# Substitutions in a nanobody against a Devosia DUF6894 protein

The target is a DUF6894 domain-containing protein from Devosia.

Target sequence: MRRFYFDIALNNEIKEDTEGVDLLDDGAARREAVLTIASIAAEAIPQDGPLNIAISVLDEREVQVFRARVTFDFDDSKKTRQAARLQRHKVE

Starting nanobody sequence: QVQLQESGGGSVQAGGSLRLSCVASGSIFNFKIMDWYRQAPGKQRELVAGIDINGNTNYGDFVKGRFTISRDNAKNTVYLQMDSLKPEDTAVYYCAAGGPASPLIKLEYWGHGTQVTVSS

Structure prediction before any mutation:
């Protein structure tokens, strides 16, 4: 068991984890981080402009061992299927 | 930045009533659970009432039907209606809110507290 800390960024707000969680290894910590950021992303309130959510996993030495980010960029404009397909290609 | 602001505290005679409010601001999500806690001098902080996003409630044993928690999701506000107040209810009352997170990783916020004083 090793102790990991999960800092969460919600746009410009950082919530530091001072308590930590004991987990088996880095792989277990990565899985918990992914579950957590997915849960936060699923509950996000839609807003104007981009929404950025990030989670950083730190070990007992304060070394970052994993980081994940989710970005929402909403487009509610009405389009035909054909127009929407052309836009996806141009964006990439 | 997420902030919780309590209001509605004050002094009241035993048998009286108070209504506490807590407004959450700066959040990008609706809180899964919102709680009221209290702490009297020299005592440990204890749960008074909690309410989840679906309206399910729970109460500390000492409440005995005297308090009612409710929430208004549109205003990001939780309320505590406190009736039949006793001197033993004198404490600082804190609002707490929990966001979406895994069972192992908590996203938790606390207010600064509001004083409730019940005179005999």
């Amino acid at each position: 068991m090793r102790r990991f800390y999960f800092d969460i960024a919600l746009n410009n707000e950082i919530k530091e984890d001072t308590e930590g969680v004991d987990l088996l290894d880095d792989g277990a910590a990565r899985r918990e981080a992914v579950l957590t950021i997915a849960s936060i992303a699923a509950e996000a309130i839609p807003q104007d402009g981009p929404l950025n959510i990030a989670i950083s996993v730190l070990d007992e030495r304060e070394v970052q061992v994993f980081r994940a980010r989710v970005t929402f960029d909403f487009d509610d404009s009405k389009k035909t299927r054909q127009a929407a397909r052309l836009q996806r290609h141009k964006v990439e | 930045q997420v902030q919780l602001q309590e209001s509605g505290g004050g002094s009241v005679q035993a048998g009286g009533s108070l209504r506490l409010s807590c407004v959450a601001s700066g959040s990008i999500f609706n809180f899964k659970i919102m709680d009221w806690y209290r702490q009297a001098p020299g005592k440990q902080r204890e749960l008074v009432a909690g309410i989840d996003i679906n309206g399910n409630t729970n109460y500390g044993d000492f409440v005995k039907g005297r308090f009612t928690i409710s929430r208004d999701n549109a205003k990001n506000t939780v309320y505590l209606q406190m009736d039949s107040l006793k001197p033993e209810d004198t404490a600082v009352y804190y609002c707490a809110a929990g966001g979406p997170a895994s069972p192992l990783i908590k996203l938790e916020y606390w207010g600064h507290g509001t004083q409730v004083t019940v005179s005999s």

All structures and binding outcomes here are computed predictions, not measurements.

## Asparagine for Ser102, phenylalanine for Leu104

Putting asparagine in place of Ser102 and phenylalanine in place of Leu104, both in the binder's CDR3, is predicted to harm binding. In the starting design, our first parent, Ser102 hydrogen-bonds to Glu32 and Thr36 on a target helix, and Leu104 rests against that glutamate. The candidate cannot be placed reliably. Larger side chains may crowd the helix, though either could be responsible, and the parent stays.

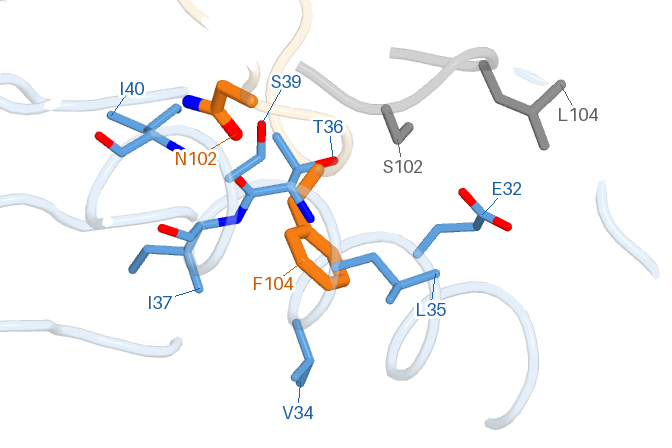
Asn102 and Phe104 laid onto the parent's pose near target Glu32 and Thr36, with old side chains gray, new ones orange and target residues blue. Each close-up shows one of several predicted models, with close polar atoms joined by dashes; the text follows the consensus of the predictions, so the two can differ.

## Phenylalanine for Gly99

Phenylalanine in place of Gly99 makes for a better predicted binder. The CDR3 glycine has no steady contact, whereas the ring lies against target Ser39, Ile40 and Glu43, plausibly burying nonpolar surface on the helix. Binder Pro100 gives up target Ile40 and Glu43, but Ala101 now reaches target Thr36 and Ile40, and Leu107 reaches target Ile8. This candidate becomes the parent.

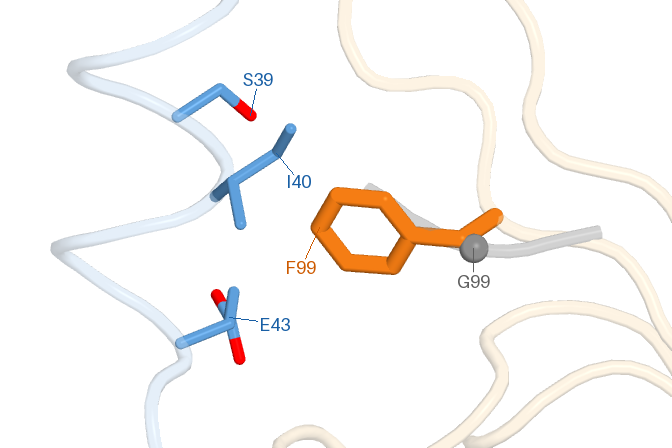
Phenylalanine replacing Gly99, with target Ser39, Ile40 and Glu43.

## Proline for Ala101

Given proline in place of Ala101, the binder is expected to bind far worse. The alanine touches target Thr36 and Ile40 while its backbone hydrogen-bonds to target Ser39. With proline, no dependable complex emerges. Proline lacks an amide hydrogen and restricts the backbone, so it may disrupt that bond or the loop's shape.

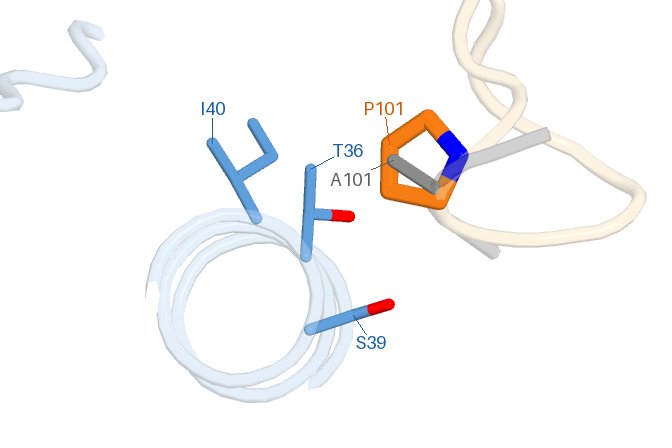
Proline replacing Ala101, with target Thr36, Ser39 and Ile40.

## Phenylalanine for Ala101, asparagine for Ser102

With phenylalanine in place of Ala101 and asparagine in place of Ser102, the modelled complex is much weaker. Both small parent residues sit against the helix, the serine bonding to target Glu32. The candidate's position is uncertain, so crowding is only an inference, and I cannot separate the two substitutions.

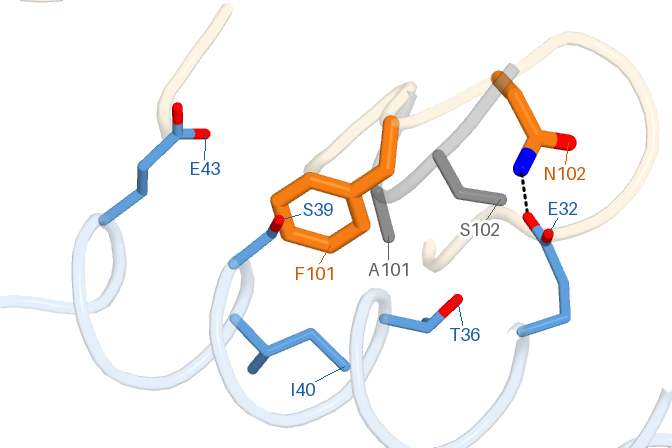
Phe101 and Asn102 replacing alanine and serine, near target Glu32, Thr36 and Ser39.

## Aspartate for Phe29, serine for Leu107

For aspartate in place of Phe29 and serine in place of Leu107, we'd expect binding far weaker than the parent's. Phe29, in CDR1, meets target Glu43, while Leu107 lies against target strand residues Ile8 and Lys15. The candidate finds no convincing fit, perhaps because small polar groups cannot replace the hydrophobic packing at one or both sites.

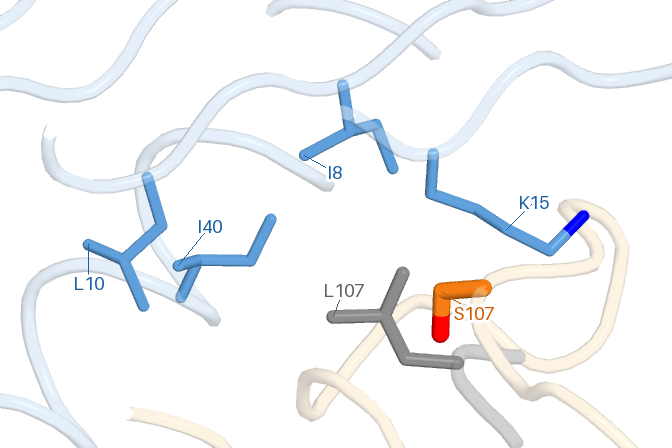
Serine replacing Leu107, with target Ile8, Leu10, Lys15 and Ile40.

## Valine for Ala101, asparagine for Ile105

Valine in place of Ala101 with asparagine in place of Ile105 is predicted to be very harmful. The parent's Ile105 touches target Phe6 and Thr36, bridging strand and helix. The new contacts cannot be established. Asparagine may be too polar for that patch, or branched valine too awkward beside the helix.

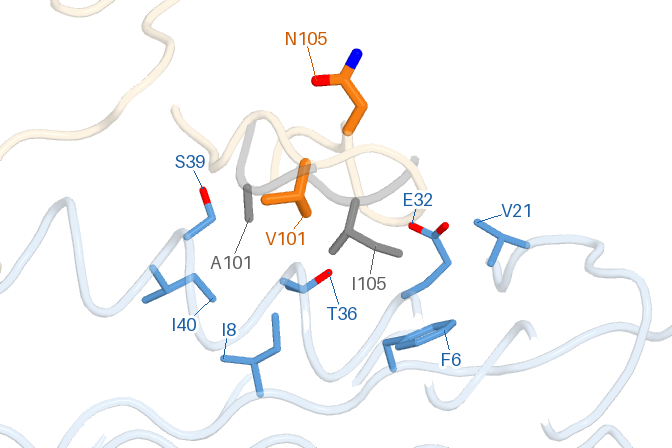
Val101 and Asn105 replacing alanine and isoleucine, near target Phe6, Thr36 and Ile40.

## Methionine for Phe29

Methionine in place of Phe29 makes for a worse predicted binder. The residue leaves target Glu43 for Ile45 and Gln47, forming a backbone hydrogen bond to Ile45. Binder Ile28 loses its own bond to that residue and its contact with target Ile53, and binder Phe99 loses target Ser39. Gains elsewhere, including a backbone bond from binder Ser27 to target Gln47, apparently do not compensate.

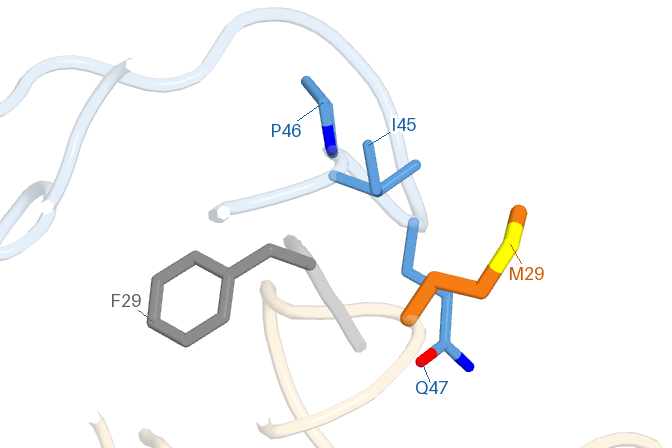
Methionine replacing Phe29 near target Ile45, Pro46 and Gln47, with the parent laid onto the new pose.

## Phenylalanine for Pro100

If the binder has phenylalanine in place of Pro100, it is predicted to bind much worse. The proline has no steady target contact in this parent, and the candidate has no trustworthy placement, so contacts do not explain the result. Proline's rigidity may help position its neighbours.

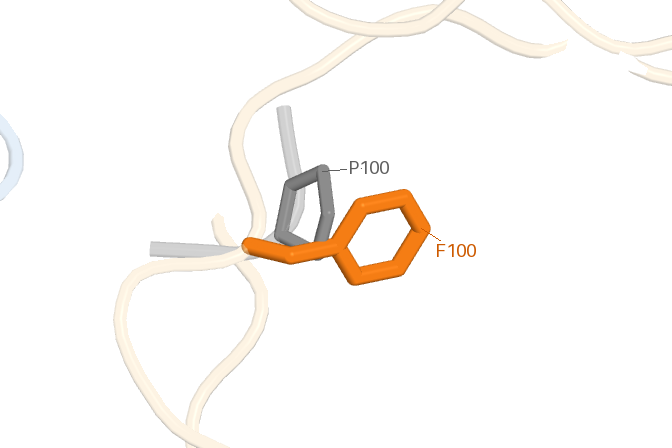
Phenylalanine replacing Pro100, with no target residue close enough to draw.

## Tyrosine for Glu108

When tyrosine is introduced in place of Glu108, the computed complex is far weaker. The glutamate's contact is a backbone hydrogen bond to target Lys15, which tyrosine could in principle keep. Yet the candidate settles into no clear binding mode, and the contacts do not say why.

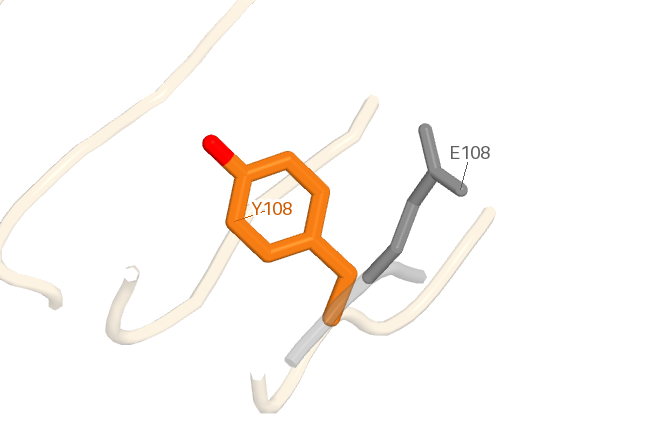
Tyrosine replacing Glu108, with no target residue near enough to show.

## Phenylalanine for Tyr109

With phenylalanine in place of Tyr109, we'd expect weaker binding than the parent's. Without its hydroxyl, the ring shifts from target Lys15 to Glu13. Binder Ile28 also loses target Leu10 and Ile53 and moves its backbone bond from target Ile45 to Gln47. That disturbance may outweigh new packing by binder Phe29 and Phe99.

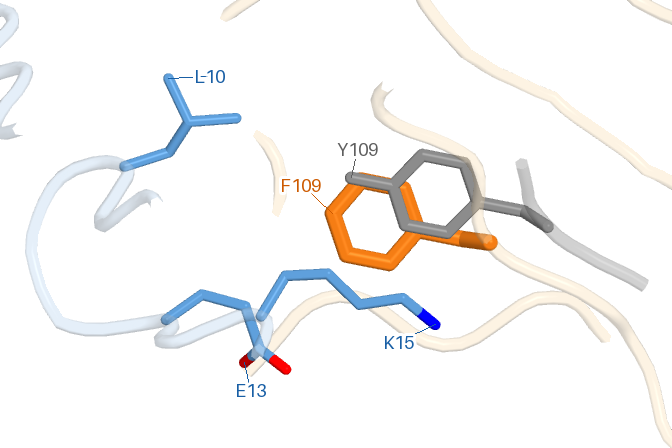
Phenylalanine replacing Tyr109, with target Leu10, Glu13 and Lys15.

## Histidine for Tyr109

Histidine in place of Tyr109 is computed to be very damaging to binding. The tyrosine lies against target Lys15, and a smaller, more polar ring may cover that lysine's aliphatic stem poorly. The candidate's geometry is too uncertain to check this.

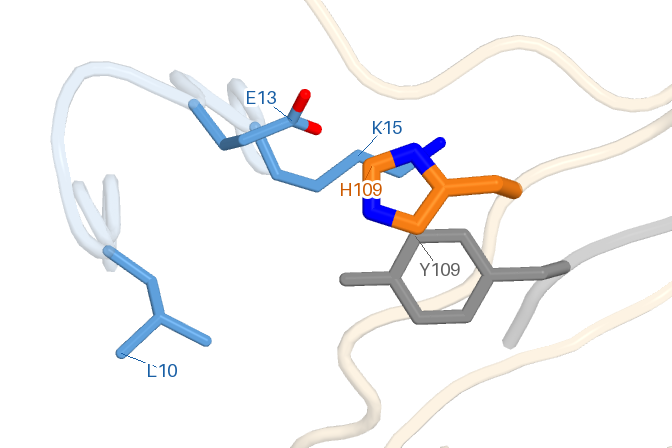
Histidine replacing Tyr109, with target Leu10, Glu13 and Lys15.

## Leucine for Gly98, threonine for Ser102

Leucine in place of Gly98 and threonine in place of Ser102 make for a far better predicted binder. Threonine keeps the hydrogen bond to target Glu32 and, with its extra methyl group, also nestles against Glu32, Leu35 and Thr36. Binder Ala101 loses target Ile40. Position 98 has no steady target contact before or after, although leucine might stiffen the loop. Neither substitution is tested alone, so the credit belongs to the pair, and both pass into the new parent.

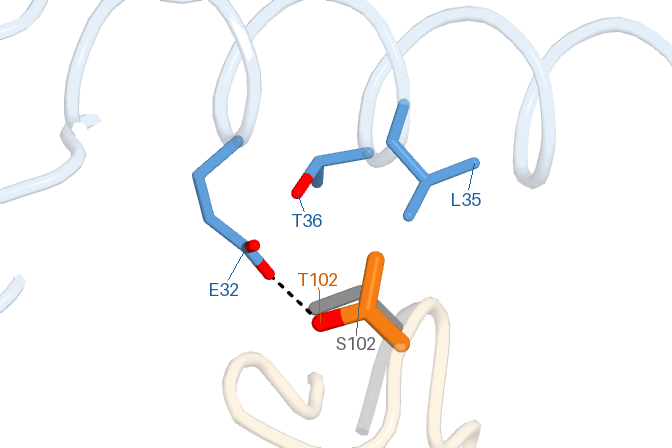
Threonine replacing Ser102, with target Glu32, Leu35 and Thr36.

## Isoleucine for Phe99

Given isoleucine in place of Phe99, the binder is expected to bind much worse. Where the ring spans target Ser39, Ile40 and Glu43, isoleucine reaches only Glu43. Binder Ala101 regains target Ile40, but binder Ile28 loses target Ile53. Hydrophobicity alone seems insufficient without the ring's reach and flat face.

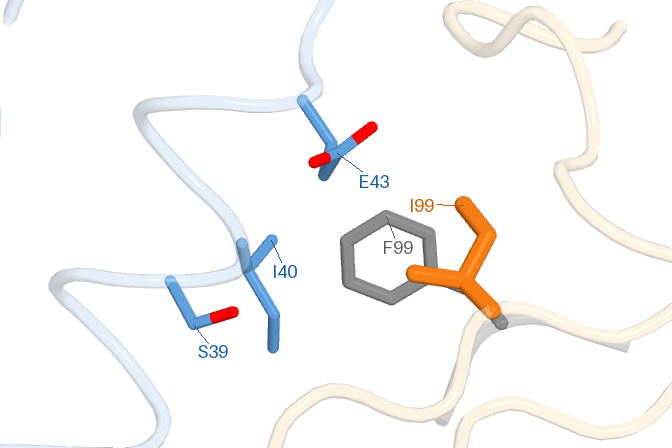
Isoleucine replacing Phe99, with target Ser39, Ile40 and Glu43.

## Histidine for Thr102

With histidine in place of Thr102, the modelled complex is far weaker. The hydrogen bond to target Glu32 disappears, and close packing against Glu32, Leu35 and Thr36 dwindles to a graze. Binder Ile28 also loses target Leu10 and Ile53, and its backbone bond slips to target Gln47. The imidazole is probably too large to seat here.

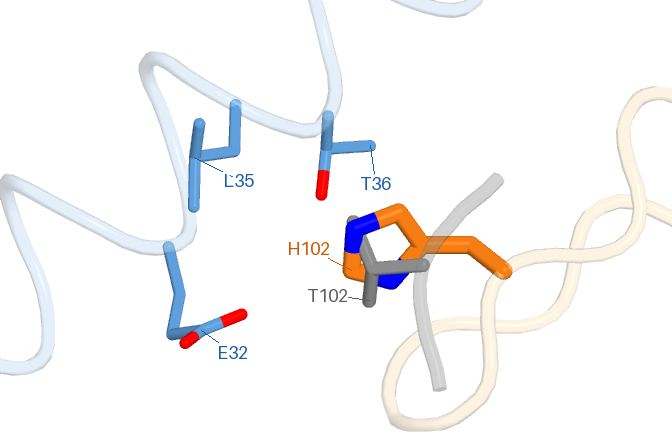
Histidine replacing Thr102, with target Glu32, Leu35 and Thr36.

## Histidine for Leu104, arginine for Tyr109

For histidine in place of Leu104 and arginine in place of Tyr109, we'd expect much weaker binding than the parent's. The leucine contacts target Val21 and Glu32, and the tyrosine target Lys15. No reliable arrangement emerges for the candidate. Polarity beside the valine or positive charge beside the lysine could each be costly.

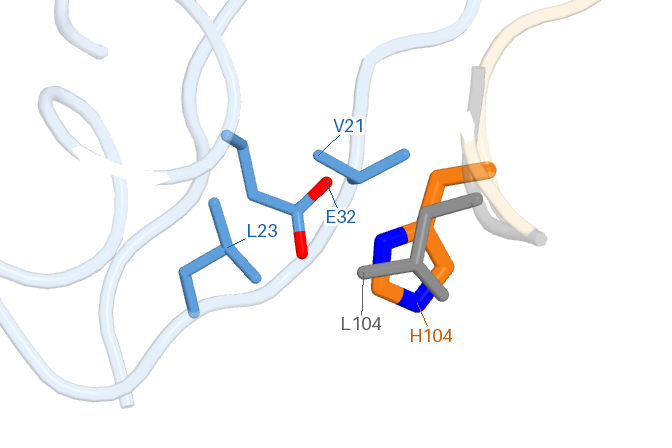
Histidine replacing Leu104, with target Val21, Leu23 and Glu32.

## Leucine for Ile28, tryptophan for Tyr109

Leucine in place of Ile28 with tryptophan in place of Tyr109 is predicted to make little difference to binding. Leucine keeps target Leu10, Leu51 and the backbone bond to Ile45, while trading target Ile53 for Asn11. Tryptophan retains target Lys15, adds Leu10 and Glu13, and hydrogen-bonds to the latter. Binder Asn30 gains a backbone bond to target Glu43. The extra contacts bring no clear advantage, possibly because the substitutions offset each other, and the parent stays.

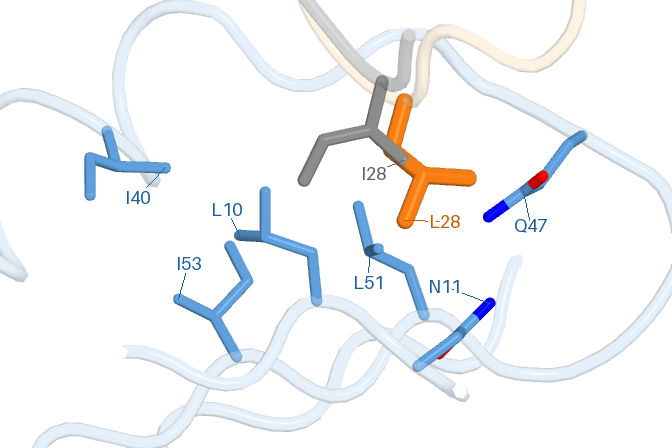
Leucine replacing Ile28, with target Leu10, Asn11, Leu51 and Ile53.

## Leucine for Ala101

Leucine in place of Ala101 makes for a worse predicted binder. It keeps target Thr36 and the backbone bond to Ser39, and adds Ile40. However, binder Ile28 loses target Ile53 and its bond to Ile45, and binder Lys32 loses its packing against target Glu43. Extra bulk in CDR3 may nudge CDR1 out of position.

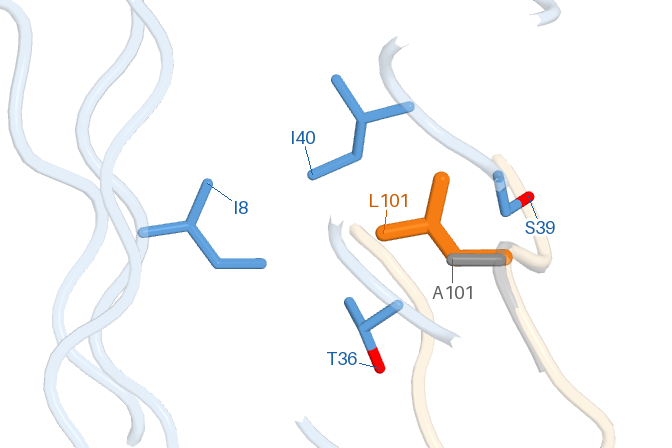
Leucine replacing Ala101, with target Ile8, Thr36, Ser39 and Ile40.

## What this target wants from a binder

The best design carries Leu98, Phe99 and Thr102. It is predicted to bind far better than the starting nanobody, with moderate confidence in the modelled interface.

Final sequence: QVQLQESGGGSVQAGGSLRLSCVASGSIFNFKIMDWYRQAPGKQRELVAGIDINGNTNYGDFVKGRFTISRDNAKNTVYLQMDSLKPEDTAVYYCAALFPATPLIKLEYWGHGTQVTVSS

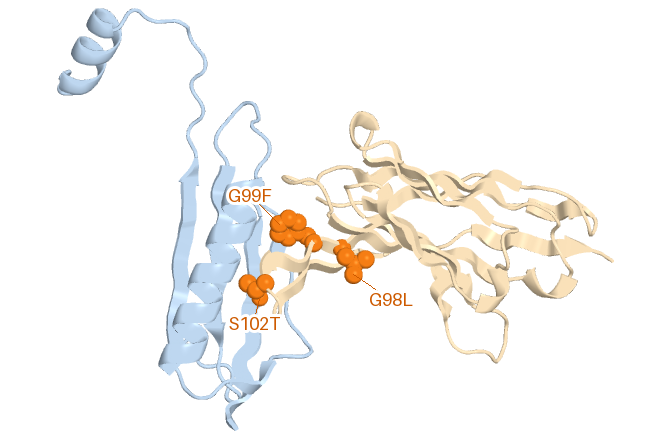
The final complex, with the target pale blue, the binder pale orange and side chains that differ from the start as orange spheres.

Along the target helix, the predictions favor a phenyl ring at binder position 99 over target Ser39, Ile40 and Glu43, followed by proline at 100 and a small alanine at 101. They favor threonine at 102, which both packs and hydrogen-bonds to target Glu32, in combination with Leu98. Hydrophobic binder residues Leu104, Ile105 and Leu107 extend the interface to target strand residues Val21, Phe6 and Ile8, though each is varied only alongside another substitution.

At target Lys15, the predictions favor keeping binder Glu108 and a large aromatic with a polar group at 109, either tyrosine or possibly tryptophan. In CDR1 they favor Phe29 and an aliphatic residue at 28 that touches target Leu10 and Leu51 and bonds through its backbone to target Ile45. Binder Lys32's salt bridge to target Glu43 and the N-terminal contacts with target Glu13 persist but are untested.

The predictions disfavor bulk at binder positions 101 and 102, moving proline into or out of 100 and 101, polar replacements for the hydrophobic contacts, and local gains that dislodge Ile28.